Biochemist: A tyrosine flanked by leucines and glutamates marks the site on our target, an Imm33 domain-containing immunity protein from Myroides. The binder is a nanobody.

Target: MNQNNNNNIPAEKNLVGDIGFCLASGKIMILGEKVDYMYREEPNSDTDSGWRFLSNTEDEEYLDNPENSQIYSVNAVAHNDMAIIPYLKSPVGSELVRVEGTDEFEALD

Starting binder: QLQLVESGGGLVQAGGSMRLSCAASRNIEYYVMGWHRQAPGKQRELVAKIFRTDPDYADSVKGRFTISRDNTKNTVYLQMNSLKVEDTAVYYCAAKRRFSPDYYWGQGTQVTVSS

The two are predicted to dock like this:
């Protein structure tokens, strides 16, 4: 079981560590929009980070179609928008909103 | 933890109007907000919901009720016009995040429509 033969397949650079998977809007992952709103809820499984990501450009019709919110690795979302990375260790129950015009997020209160 | 407090309920004559308010303990901009009601002996039913600026209504209240929100005051409103006796119920404010199955509920406010 030599790591060279099994592990030589190129892999996406891991920006986030072993945090797992999330739900994210297709506005972010398909259309390339930045994360505007992110919140962390109880994980649904051992691989679920609990993170949920929205761009704040989605309307009700878009979000009513389940094809427009899919499971992704958190690492994939971070490659799309690196600004989320400093916030990913926030506890379950956290919700954060991007400060308009910046790469910083602040607590929604 | 999001807390919701309803106000504005009471006694009103049929044909009258009433406005309910729901004060939230934190920013509700990113929540699906709604009003549900439960009449005695009946199941709780959705009356109206709103996400951002997109309202949706139960058929029984279309044209009579208007849901609105003021994110700067963390408040949701239900304007109820042309009230009928069958609108008598406890009205509950509800909130959920878009991707979450879990609702937050207020304690409810009684609306009684007399003939």
């Amino acid at each position: 079981m030599n790591q060279n033969n099994n592990n030589n397949i190129p892999a996406e650079k891991n920006l986030v560590g072993d945090i797992g998977f999330c739900l994210a809007s297709g506005k972010i992952m398909i259309l390339g929009e930045k994360v505007d709103y992110m919140y962390r809820e109880e994980p649904n499984s051992d691989t679920d980070s609990g993170w949920r990501f929205l761009s704040n450009t989605e309307d009700e019709e878009y979000l009513d179609n389940p094809e427009n919110s899919q499971i992704y690795s958190v690492n994939a979302v971070a490659h799309n928008d690196m600004a989320i990375i400093p916030y990913l260790k926030s506890p379950v129950g956290s919700e954060l909103v991007r400060v308009e015009g910046t790469d910083e997020f602040e607590a929604l209160d | 933890q999001l807390q919701l407090v309803e106000s504005g309920g009471g006694l009103v004559q049929a044909g009258g109007s009433m406005r309910l308010s729901c004060a939230a303990s934190r920013n509700i901009e990113y929540y699906v907000m709604g009003w549900h009601r439960q009449a005695p002996g009946k199941q709780r039913e959705l009356v109206a919901k709103i996400f951002r600026t997109d309202p949706d209504y139960a058929d029984s209240v279309k044209g009579r009720f208007t849901i609105s929100r003021d994110n700067t005051k963390n408040t949701v409103y239900l304007q109820m016009n042309s009230l009928k006796v069958e609108d008598t119920a406890v009205y509950y404010c509800a909130a959920k995040r878009r991707f979450s199955p879990d609702y937050y509920w207020g304690q409810g406010t009684q609306v009684t429509v007399s003939s």

How do they meet?

Structural biologist: All structures and outcomes here come from computation, not measurement. That tyrosine, target Tyr39, meets the binder's CDR3 loop. CDR1 lies by target Tyr37 and Glu95, and CDR2 by target Asn56 to Glu60. Numbering is sequential along each chain.

Biochemist: What about leucine in place of Tyr30 and lysine in place of Arg52 in the binder?

Structural biologist: Predicted affinity is far lower. Tyr30 rests against target Tyr37, Val97 and Leu108, while Arg52 forms a salt bridge with target Glu58. The mutant has no reliable placement, and the two effects can't be separated.

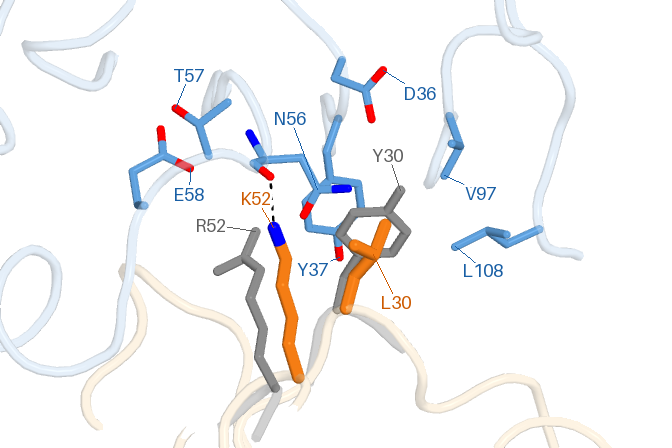
Leucine in place of Tyr30 and lysine in place of Arg52 near target Tyr37 and Glu58, with old side chains gray, new ones orange and target residues blue. Here and below, any dashes link polar atoms that lie close in one sampled model; the discussion ignores those that don't recur across predictions.

Biochemist: And glutamine in place of Arg98, with leucine in place of Phe99?

Structural biologist: Predicted affinity is far higher, and this becomes the parent sequence. Position 98 trades salt bridges to target Glu60 and Asp64 for contact with target Leu54 and a backbone hydrogen bond to Tyr39. Leu99 keeps the ring's contacts with target Leu23, Leu54 and Ser69, and binder Ser100 now meets Tyr39. The loop may fit this hydrophobic patch better.

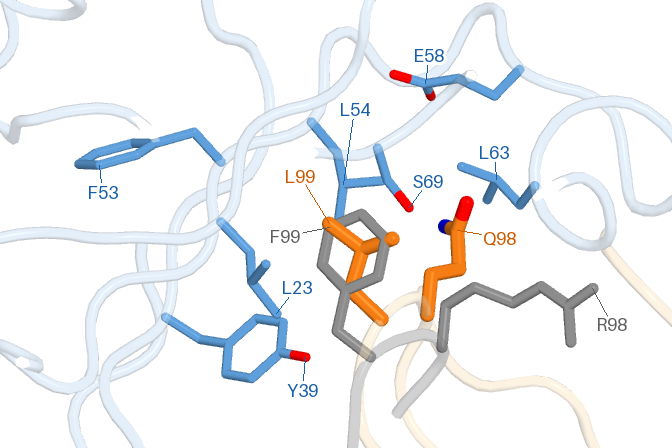
Glutamine in place of Arg98 and leucine in place of Phe99, near target Tyr39 and Leu54.

Biochemist: Isoleucine in place of Phe51, with lysine in place of Arg52?

Structural biologist: The pair is expected to hurt. Phe51 lies against target Asp59 and Glu60, and Arg52 hydrogen-bonds to target Asn56 and Glu58. The mutant docks differently, with Ile51 on target Asn44 and Lys52 lacking a lasting partner.

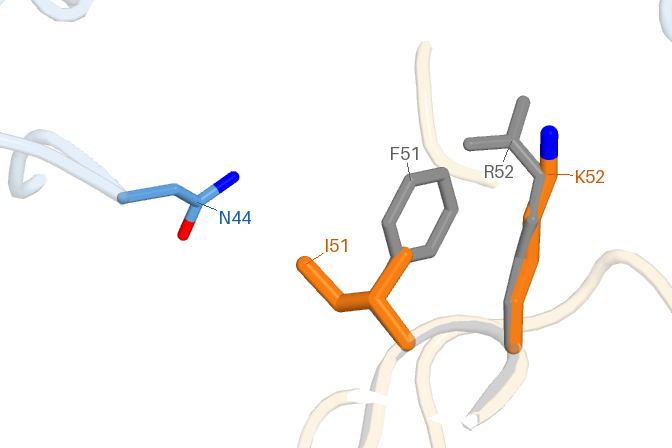
Isoleucine in place of Phe51 and lysine in place of Arg52, with target Asn44 and the old binder overlaid on the new pose.

Biochemist: What does isoleucine in place of Val32 do?

Structural biologist: Predicted affinity is about the same, so valine stays. It only grazes target Glu60, and isoleucine makes no consistent contact.

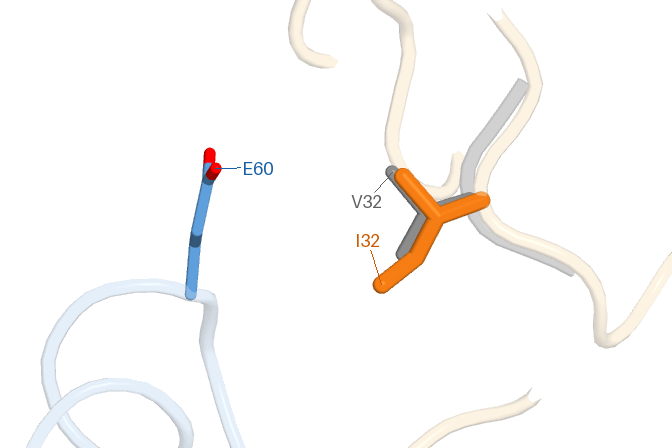
Isoleucine in place of Val32, near target Glu60.

Biochemist: Histidine in place of Tyr30, plus aspartate in place of Pro101?

Structural biologist: Predicted affinity hardly moves, and neither is kept. Histidine retains target Tyr37 but loses Asp36, Asn56, Val97 and Leu108, while position 101 loses a glancing touch on target Glu41. The contacts don't explain why this is tolerated.

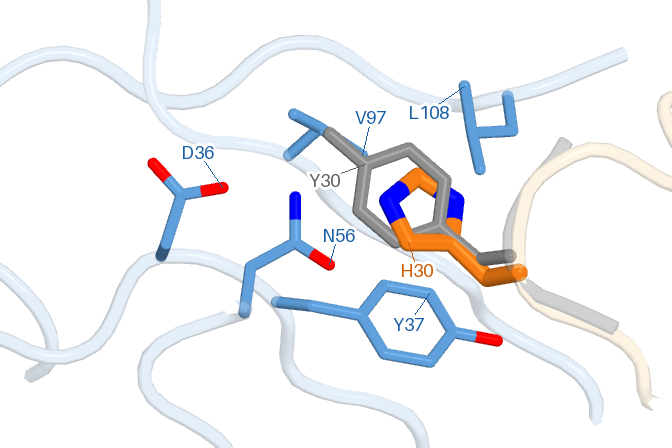
Histidine in place of Tyr30, near target Tyr37 and Val97.

Biochemist: What about arginine in place of Gln98?

Structural biologist: That reversal is expected to hurt greatly. Arginine still touches target Leu54 and Leu63, but the backbone bond to target Tyr39 shifts to binder Leu99, and binder Ser100 stops leaning on that ring. This isolates glutamine's value, which may lie in seating the loop.

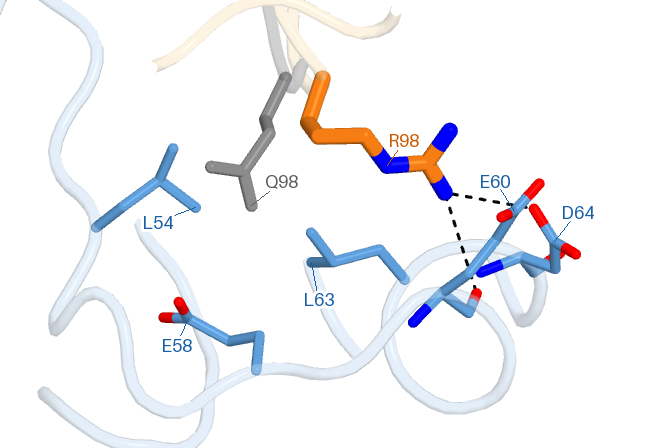
Arginine in place of Gln98, near target Leu54 and Leu63.

Biochemist: Alanine in place of Ser100 and lysine in place of Pro101?

Structural biologist: This mutant's predicted affinity is much lower. Alanine keeps the backbone bond to target Tyr39 but loses the packing there and a hydrogen bond to target Glu41. Lysine finds no stable partner. Losing either serine's hydroxyl or proline's stiffness could be responsible.

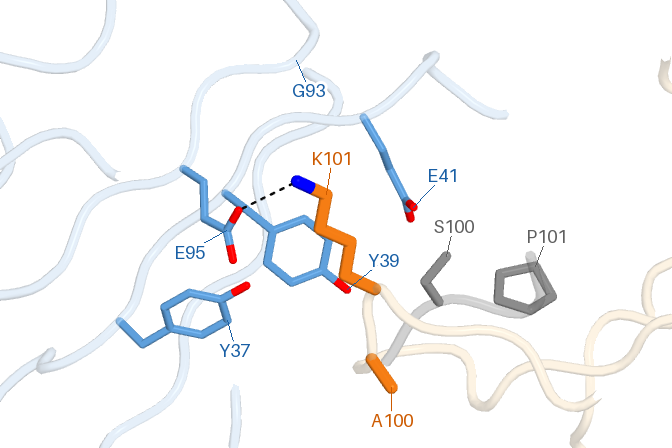
Alanine in place of Ser100 and lysine in place of Pro101, near target Tyr39 and Glu41.

Biochemist: How about asparagine in place of Arg52 with arginine in place of Gln98?

Structural biologist: Predicted affinity is lower. Asn52 loses the bonds to target Asn56 and Glu58, while Arg98 reaches that glutamate's backbone and pairs with target Glu60. Those new contacts may be why the loss is smaller than with Arg98 alone.

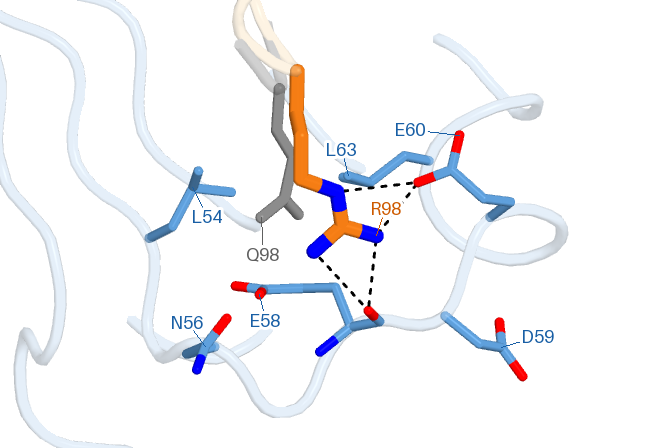
Arginine in place of Gln98, near target Glu58 and Glu60.

Biochemist: And arginine in place of Lys49?

Structural biologist: It is expected to hurt. Arginine keeps the salt bridge to target Glu60 and adds one to Asp64, but binder Ser100 loses its packing against target Tyr39. An extra charge pair may not repay a disturbance in CDR3.

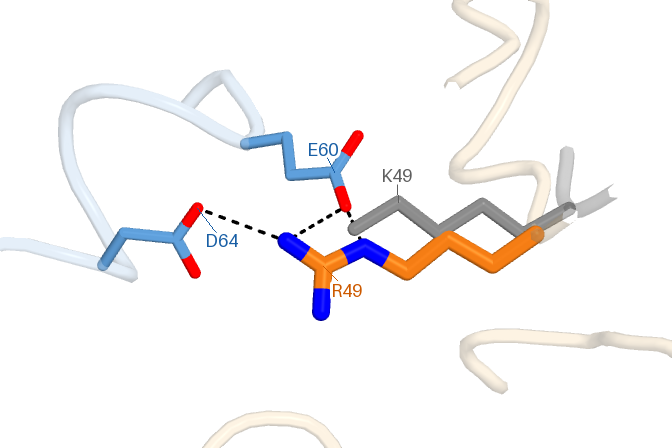
Arginine in place of Lys49, near target Glu60 and Asp64.

Biochemist: Serine in place of Arg52?

Structural biologist: Predicted affinity comes out lower. The hydrogen bonds to target Asn56 and Glu58 disappear and the binder sits differently, suggesting that arginine's reach and multiple donors anchor CDR2.

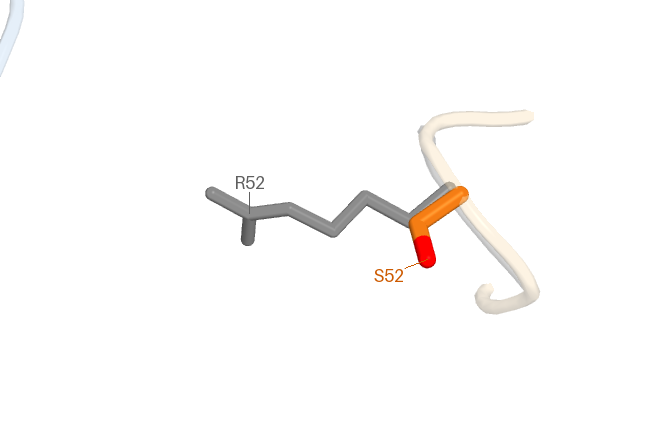
Serine in place of Arg52, with the old binder overlaid on the new pose and no target residue near enough to draw.

Biochemist: What of serine in place of Arg26 and phenylalanine in place of Tyr30?

Structural biologist: Together they are expected to hurt. Serine gives up a salt bridge to target Glu95 and merely brushes Asp109. Phenylalanine keeps tyrosine's packing but has no hydroxyl to bond with target Asp36. Either loss might matter.

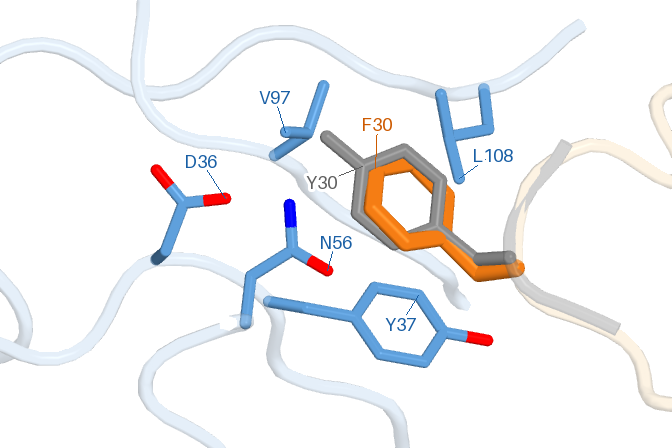
Phenylalanine in place of Tyr30, near target Asp36 and Tyr37.

Biochemist: Histidine in place of Arg97?

Structural biologist: Predicted affinity is far lower. Arginine lies against target Tyr39, whereas the mutant can't be placed with confidence. Histidine, shorter and mostly neutral, probably suits these acidic surroundings poorly.

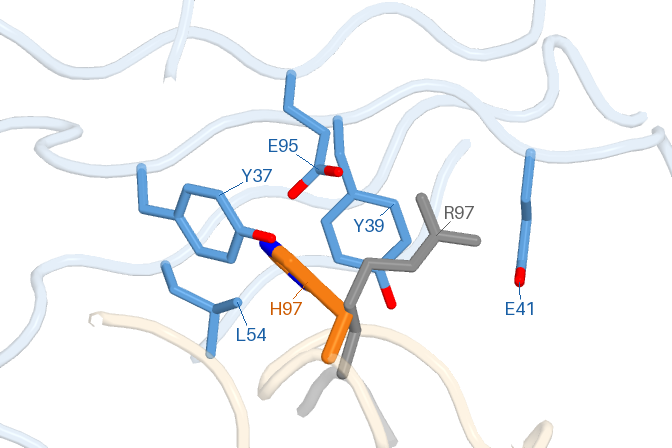
Histidine in place of Arg97, overlaid on the earlier pose near target Tyr39 and Glu95.

Biochemist: Tryptophan in place of Tyr30, with arginine in place of Val32?

Structural biologist: The combination has lower predicted affinity. Tryptophan keeps target Tyr37, Val97 and Leu108 but loses Asp36 and Asn56. Arg32 gains salt bridges to target Glu60 and Asp64, so added charge pairs again bring no net gain, though either mutation could be at fault.

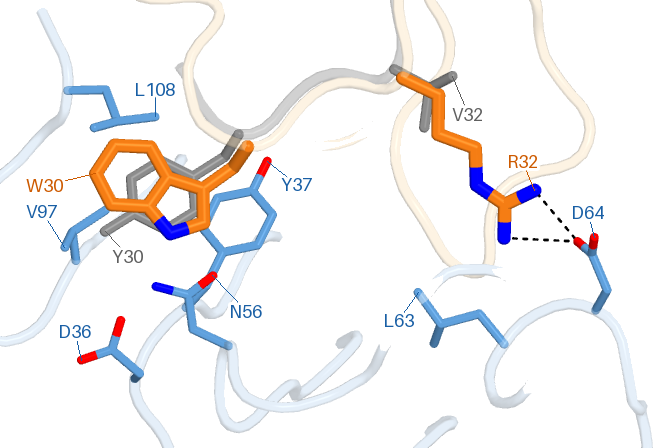
Tryptophan in place of Tyr30 and arginine in place of Val32, near target Tyr37 and Asp64.

Biochemist: And tryptophan in place of Arg97?

Structural biologist: It is expected to hurt badly. As with histidine, no dependable docking emerges. An aromatic ring apparently can't stand in for a long, flexible cation against target Tyr39.

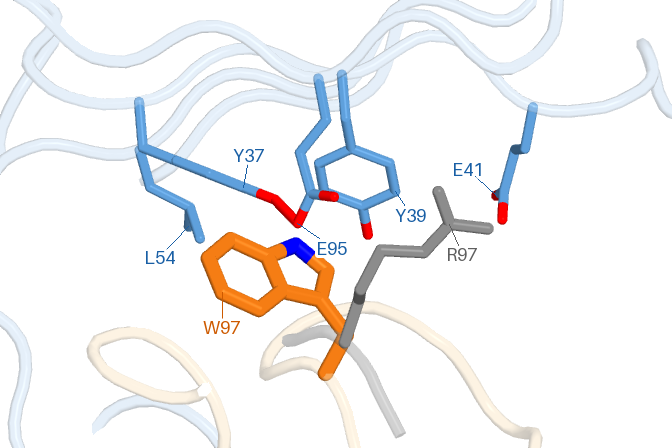
Tryptophan in place of Arg97, near target Tyr39 and Glu95.

Biochemist: What about tryptophan in place of Tyr31?

Structural biologist: This is expected to help, and it joins the parent sequence. Tyrosine hydrogen-bonds to target Glu95, which tryptophan only skims. Elsewhere, binder Arg26 gains a bond to the target's Gly93 backbone, binder Arg97 bonds to target Tyr37, and binder Phe51 reaches target Leu63. Some backbone bonds involving target Asn56 and Tyr39 are lost. The benefit seems indirect, through a resettled interface.

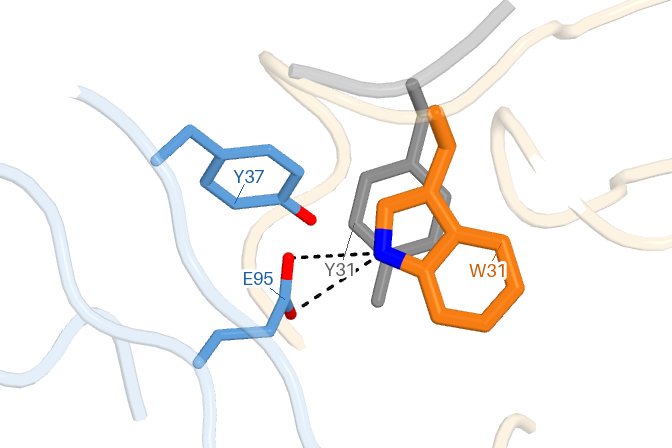
Tryptophan in place of Tyr31, near target Tyr37 and Glu95.

Biochemist: Tryptophan in place of Tyr30 and tyrosine in place of Arg52?

Structural biologist: Predicted affinity is much lower. The binder repositions, with residue 30 leaving target Tyr37, Val97 and Leu108 for Pro66. Tyr52 keeps none of arginine's hold on target Asn56 and Glu58.

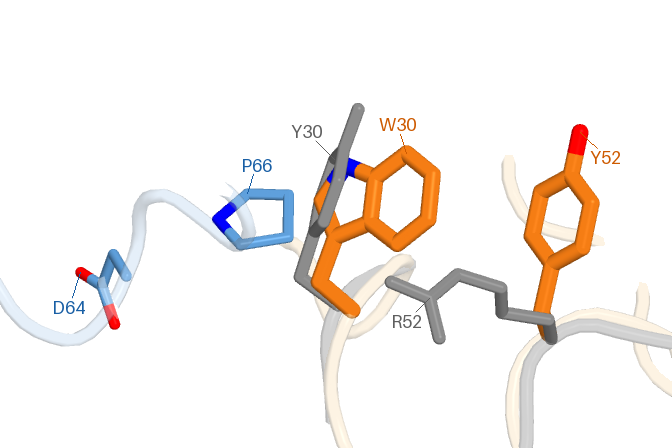
Tryptophan in place of Tyr30 and tyrosine in place of Arg52, with target Asp64 and Pro66 and the old binder overlaid on the new pose.

Biochemist: How does tryptophan in place of Phe51 fare?

Structural biologist: It is expected to hurt. Both rings contact target Asp59, Glu60 and Leu63, but binder Gln98 loses target Tyr37 and Leu63, and binder Leu99 swaps target Ser69 for Leu63. The larger ring may crowd CDR3.

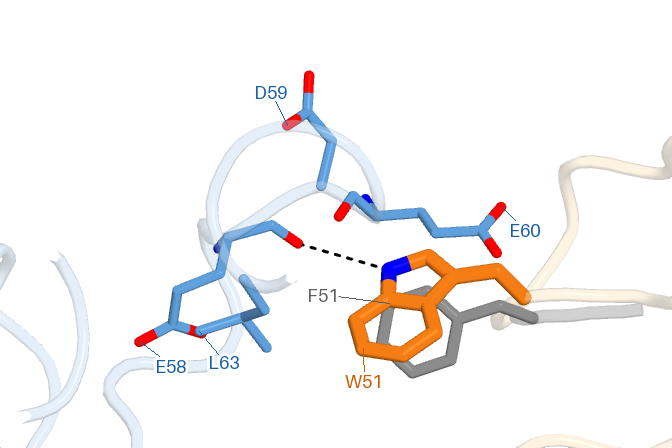
Tryptophan in place of Phe51, near target Asp59, Glu60 and Leu63.

Biochemist: Which design comes out best?

Structural biologist: The one with tryptophan in place of Tyr31, glutamine in place of Arg98 and leucine in place of Phe99. Its predicted affinity is far higher than the starting binder's, and its interface is confidently modelled.

Its sequence: QLQLVESGGGLVQAGGSMRLSCAASRNIEYWVMGWHRQAPGKQRELVAKIFRTDPDYADSVKGRFTISRDNTKNTVYLQMNSLKVEDTAVYYCAAKRQLSPDYYWGQGTQVTVSS

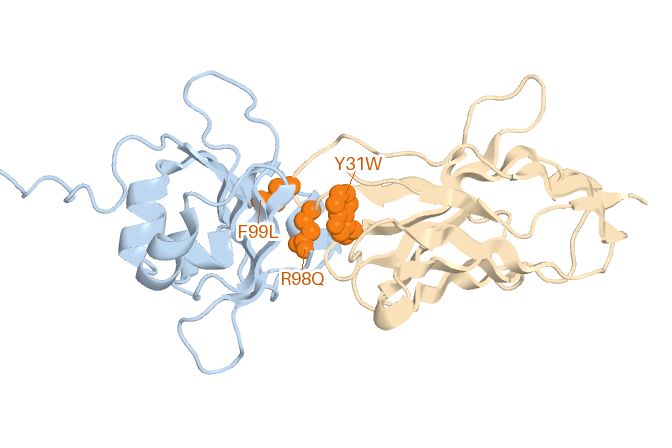
The final complex, target pale blue and binder pale orange, with side chains changed from the start as orange spheres.

Biochemist: So what does this target want from a binder?

Structural biologist: In CDR3, the predictions favor Arg97 against target Tyr39 and Glu95, then neutral Gln98 and hydrophobic Leu99 over the target's leucines, with the Ser100 and Pro101 pair retained. In CDR2, they favor Lys49 and the moderately sized ring of Phe51 by target Glu60, and Arg52 donating hydrogen bonds to target Asn56 and Glu58. In CDR1, they favor tryptophan at 31, with Arg26 pairing with target Glu95 and a ring at 30 on target Tyr37, though positions 26 and 30 never change alone.

They argue against replacing binder Arg97 or Arg52, restoring arginine at 98, enlarging Phe51, or adding arginines simply because the target's surface is acidic.